Client: A loop phenylalanine, with binder side chains gathered around it, marks this site on a putative bacterial pre-16S rRNA nuclease.

The target sequence: MRILAVDYGRRRVGLAVSDELGFAASGLPTVRADSRSSAIDSVAQVASNVGAAALIVGLPLNMDGSRGPMAEAAASFADALSCATGLPVRLWDERLTTVAARRTMRETGLRDRDKEGTLDRLAAVLLLNSYLQAQESAEP

The starting minibinder: QSLYEIEYEKFVEFAKKFAKKHDFDDEDAEDFLEEFKRIMENFKDDFDEVDKNGGNPFLLILILIAIGQNLERMMRFFRRRSRRRRRRRRRRQ

How does the binder sit?

Consultant: Its second and third helices cover that residue, the target's Phe23, and the neighbouring target helices. All structures and outcomes here come from computation, not experiment. Each substitution is in the binder and is compared with the baseline, the best design so far.

Client: What does Phe43Val do?

Consultant: It is expected to hurt. In the second helix, Phe43 grazes the target's Ala25, Leu122 and Val125, whereas valine makes no steady contact. Even that light touch may be useful.

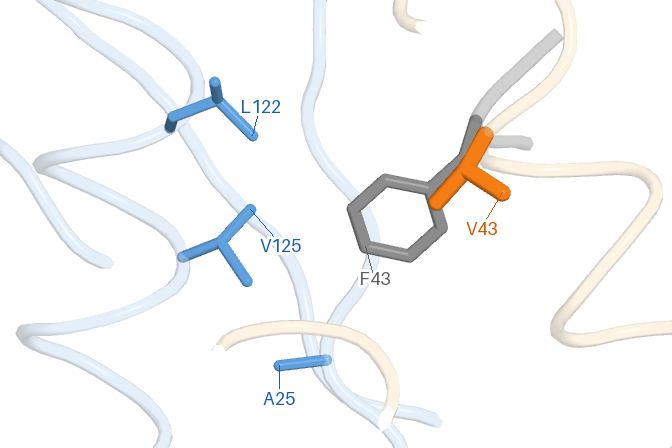
Phe43Val, with the old side chain gray, the new one orange and the target's Ala25, Leu122 and Val125 blue. These views use one predicted model apiece and draw its polar contacts as dashes; some don't hold up in repeat predictions, and the text doesn't count them.

Client: And Glu49Val, further along that helix?

Consultant: The predicted chance of binding hardly moves. Valine removes a negative charge near the target's Asp114 and still rests against Thr118, but any relief from repulsion brings no net gain.

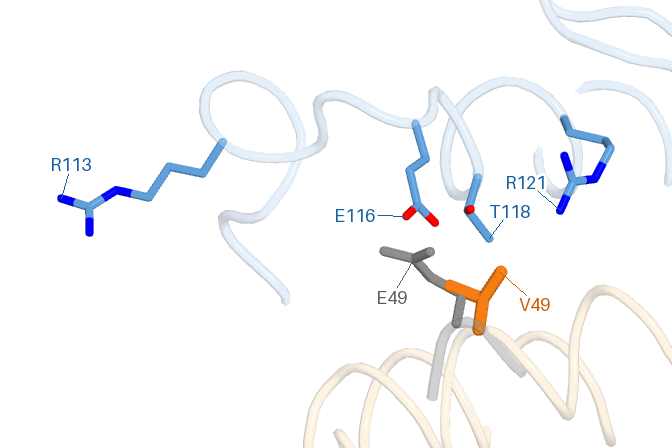
Glu49Val beside the target's Glu116, Thr118 and Arg121.

Client: What about Leu62Gln, in the third helix?

Consultant: That variant is far less likely to bind, by the model. Leucine nestles against the target's Ala101, Thr104 and Met105. With glutamine, no reliable binding arrangement emerges, perhaps because a polar amide suits this largely greasy patch poorly.

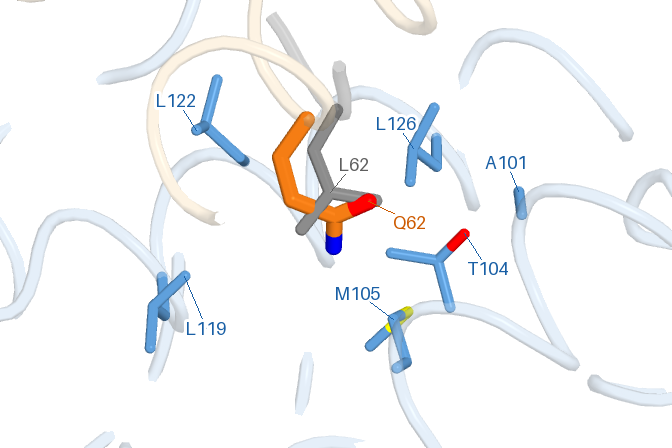
Leu62Gln among the target's Ala101, Thr104 and Met105.

Client: Asp46Pro?

Consultant: Expect it to hurt. Aspartate forms a salt bridge with the target's Arg121 and leans on Leu122; proline meets Thr118 instead. Losing the charge pair could be responsible, as could proline distorting the second helix.

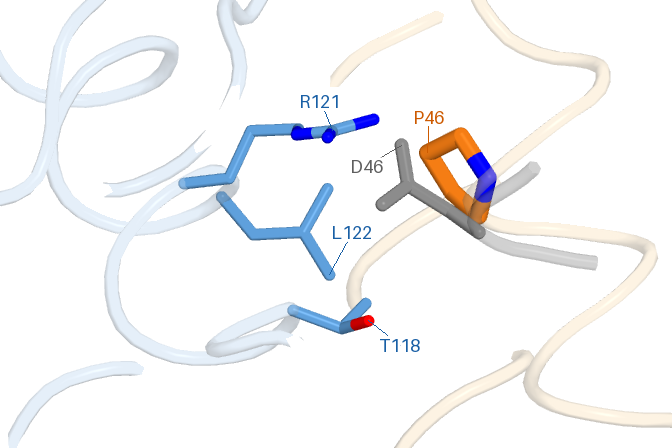
Asp46Pro with the target's Thr118, Arg121 and Leu122.

Client: How does Arg73Lys fare?

Consultant: It is expected to hurt badly. From the third helix, arginine lies against the target's Phe23, Asn129 and Leu132, hydrogen bonding to Asn129 and the Phe23 backbone. Lysine retains only the Phe23 packing and the Asn129 bond. Arginine's broad, flat tip apparently ties loop and helix together in a way charge alone cannot.

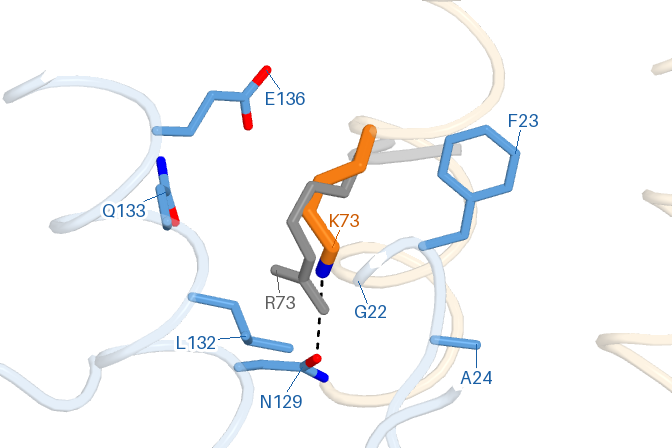
Arg73Lys near the target's Phe23, Asn129 and Leu132.

Client: And Gln69Glu, a turn earlier?

Consultant: The model makes this variant more likely to bind, and it becomes the baseline. Glutamate loses glutamine's hydrogen bond to the target's Thr98 but still touches and bonds to Asn129. The binder's Leu62 also gains contact with the target's Leu122 and Leu126. Better seating may contribute, though the cause is uncertain.

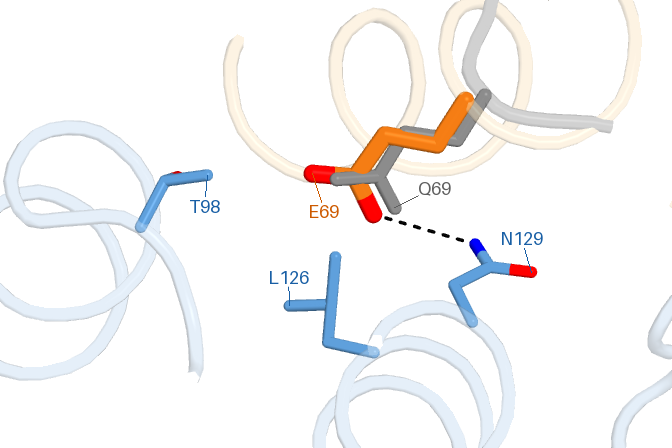
Gln69Glu with the target's Thr98, Leu126 and Asn129.

Client: What happens with Met74Ile?

Consultant: Binding becomes less likely, by the model. Both side chains touch the target's Phe23, but the binder's Arg76 loses its hydrogen bond to the target's Gln133. Stiffer, branched isoleucine may fit the ring less comfortably than flexible methionine.

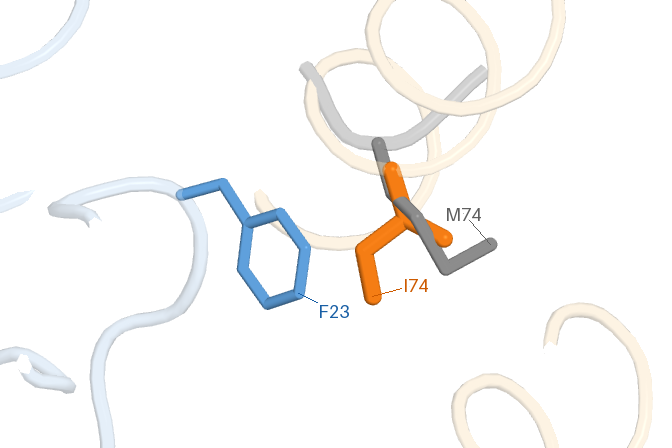
Met74Ile against the target's Phe23.

Client: Leu62Ser?

Consultant: This is expected to hurt severely. In the baseline, leucine contacts the target's Thr104, Met105, Leu122 and Leu126, while serine just brushes Leu122. A small polar group probably leaves that hydrophobic space unfilled.

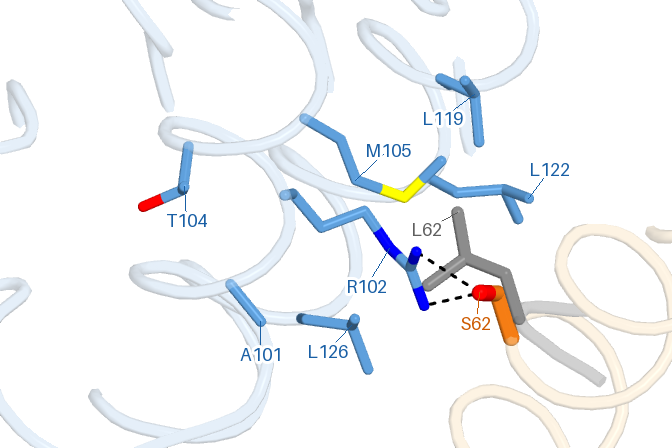
Leu62Ser amid the target's Thr104, Met105, Leu122 and Leu126.

Client: What of Arg38Lys, in the second helix?

Consultant: It is expected to make little difference. Arginine only skims the target's Asp19, and lysine has no lasting partner, so this position seems peripheral.

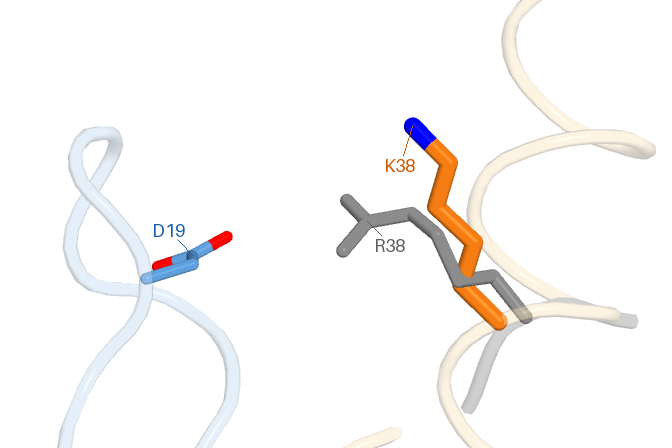
Arg38Lys near the target's Asp19.

Client: And Leu62Tyr?

Consultant: By the model, it is much less likely to bind. Tyrosine abandons the target's Thr104, Met105 and Leu126, hydrogen bonds to the Gly27 backbone and touches Thr118, Arg121, Leu122 and Val125. The whole binder shifts, and its Asn42, Phe43 and Glu49 lose packing. The ring seems too bulky for leucine's place.

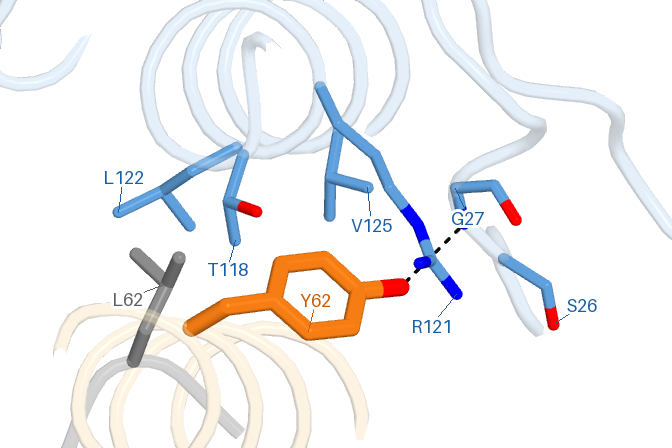
Leu62Tyr, with the old binder laid onto the new pose, near the target's Gly27, Arg121, Leu122 and Val125.

Client: How about Phe58Tyr, early in the third helix?

Consultant: The variant is about as likely to bind as the baseline, by the model. Phenylalanine touches the target's Glu107, Thr108 and Arg111, with a backbone hydrogen bond to Thr108. Tyrosine rests on Thr104, Glu107 and Leu110, apparently an even trade.

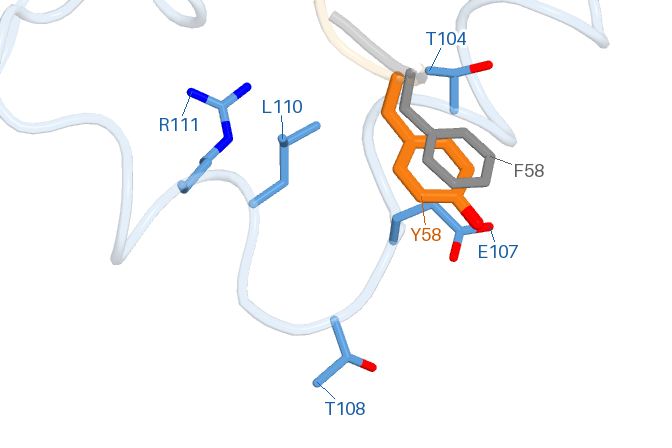
Phe58Tyr beside the target's Thr104, Glu107, Thr108, Leu110 and Arg111.

Client: Ala66Gly?

Consultant: That is expected to hurt greatly. Alanine's backbone hydrogen bonds to the target's Asn129, while glycine makes only faint contact with Leu126 and Asn129. Glycine has the same backbone groups, so its flexibility or missing methyl probably unsettles the middle of the third helix.

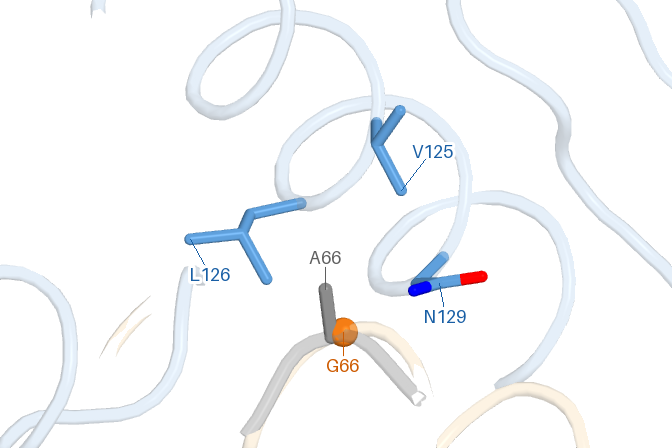
Ala66Gly facing the target's Val125, Leu126 and Asn129.

Client: What does Glu69Asp give?

Consultant: A variant far less likely to bind, by the model. Aspartate still touches the target's Asn129 but loses the hydrogen bond, and the binder's Phe58, Ile61 and Leu62 give up some packing. The charge is unchanged, which suggests that reach matters.

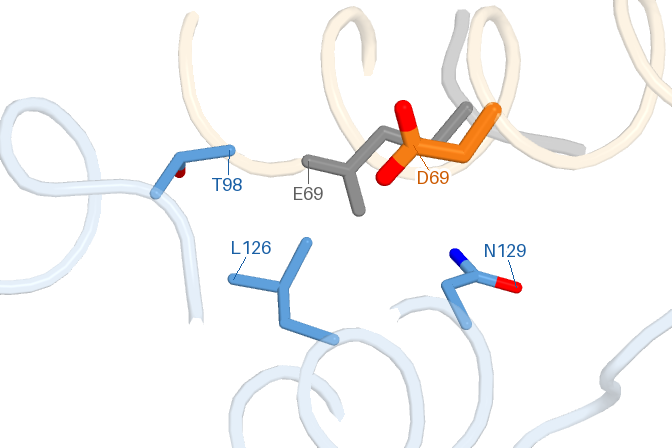
Glu69Asp with the target's Thr98, Leu126 and Asn129.

Client: And its neighbour, Asn70Phe?

Consultant: It is expected to hurt a great deal. Asparagine sits against the target's Ala24 and Ala25 and hydrogen bonds to the Ala25 backbone. Phenylalanine adds contact with Val125 and Asn129 but cannot make that bond, and the binder's Arg73 stops packing against Asn129. The ring may crowd a spot suited to a small amide.

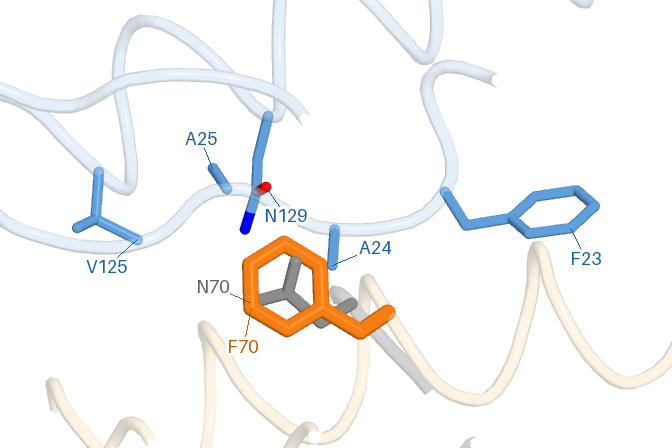
Asn70Phe among the target's Ala24, Ala25, Val125 and Asn129.

Client: What about Leu62Gln on the present baseline?

Consultant: Again the model finds binding far less likely. Leucine's packing against the target's Thr104, Met105, Leu122 and Leu126 gives way to no dependable arrangement, consistent with a need for nonpolar bulk.

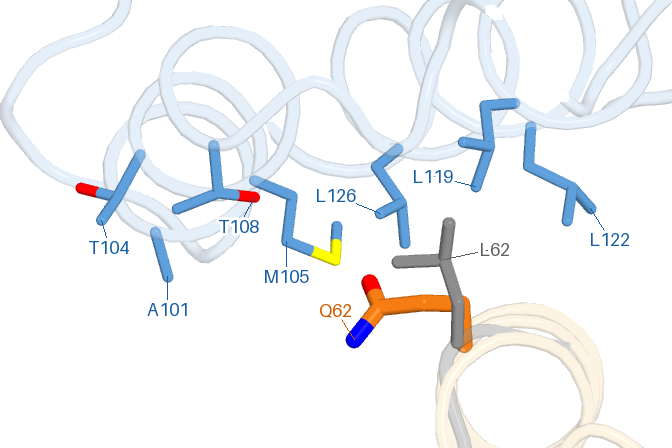
Leu62Gln near the target's Thr104, Met105, Leu122 and Leu126.

Client: Phe58Pro?

Consultant: It is expected to help, and joins Glu69 in the baseline. Proline keeps contact with the target's Glu107 and gains Leu110, giving up Thr108 and Arg111. The binder's Leu62 also loses touch with the target's Leu122 and Leu126, so contacts alone do not explain the gain. Proline often suits the start of a helix and may steady this one.

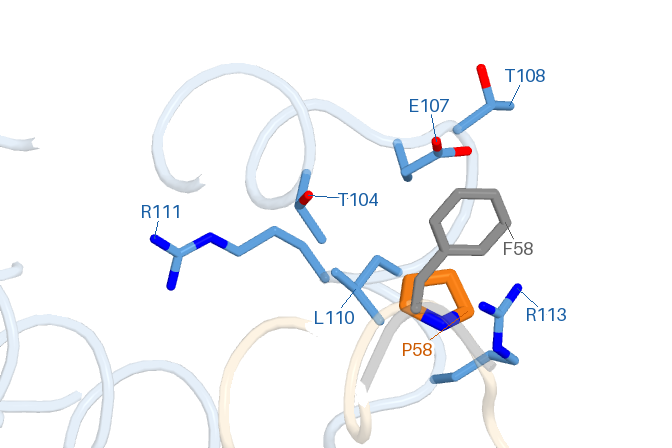
Phe58Pro beside the target's Glu107, Thr108, Leu110 and Arg111.

Client: And Glu49Val on this baseline?

Consultant: Here it is expected to hurt. Glutamate, though near the target's Asp114, now rests against Glu116 and Thr118, which valine scarcely reaches. The binder's Pro58, Leu59 and Ile63 also lose their previous packing, despite new contacts with the target's Thr108. Since valine was neutral earlier, its effect seems to depend on how the nearby residues sit.

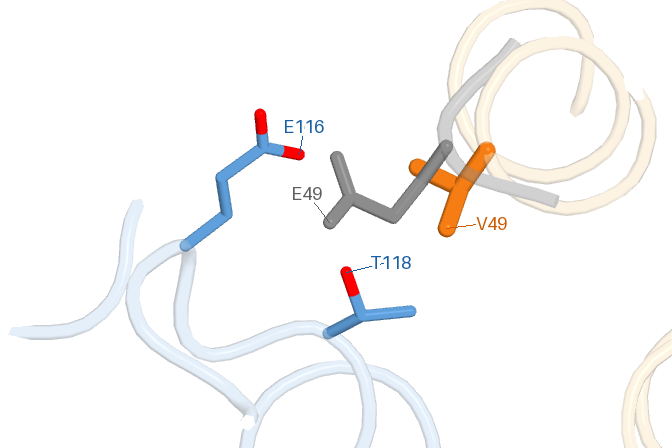
Glu49Val with the target's Glu116 and Thr118.

Client: Which design comes out best overall?

Consultant: The one carrying Phe58Pro/Gln69Glu. By the model, it is more likely to bind than the start, and its interface is confidently predicted.

Its sequence: QSLYEIEYEKFVEFAKKFAKKHDFDDEDAEDFLEEFKRIMENFKDDFDEVDKNGGNPPLLILILIAIGENLERMMRFFRRRSRRRRRRRRRRQ

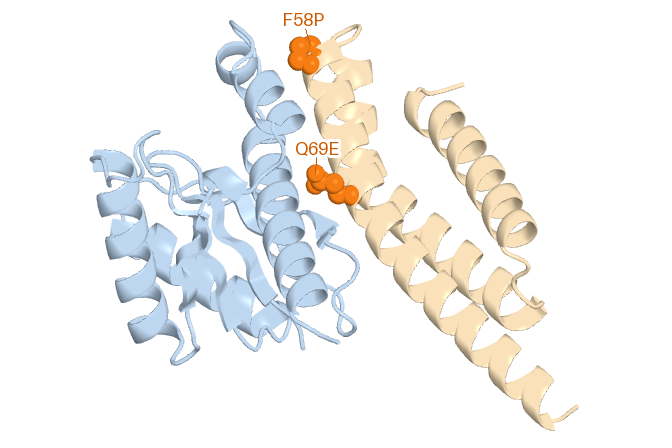
The final complex, with the target pale blue, the binder pale orange and the side chains changed by Phe58Pro/Gln69Glu as orange spheres.

Client: So what does this target want from a binder?

Consultant: The predictions favor a third helix with leucine at 62, filling the patch around the target's Met105, and precise polar contacts further along. The binder's Ala66, Glu69 and Arg73 hydrogen bond to the target's Asn129, while Asn70 and Arg73 hold the target backbone at Ala25 and Phe23. Flexible methionine at 74 suits the Phe23 ring, and proline suits the helix start at 58.

On the second helix, they favor keeping phenylalanine at 43 against the target's Leu122 and Val125, aspartate at 46 paired with Arg121, and glutamate at 49 alongside Proline 58 in the binder. Position 38 accepts arginine or lysine.

They argue against polar or oversized residues at 62, glycine at 66, a bulky ring at 70 and proline at 46. Even the conservative changes to aspartate at 69, lysine at 73 and isoleucine at 74 are expected to hurt, so reach and shape appear to matter as well as charge.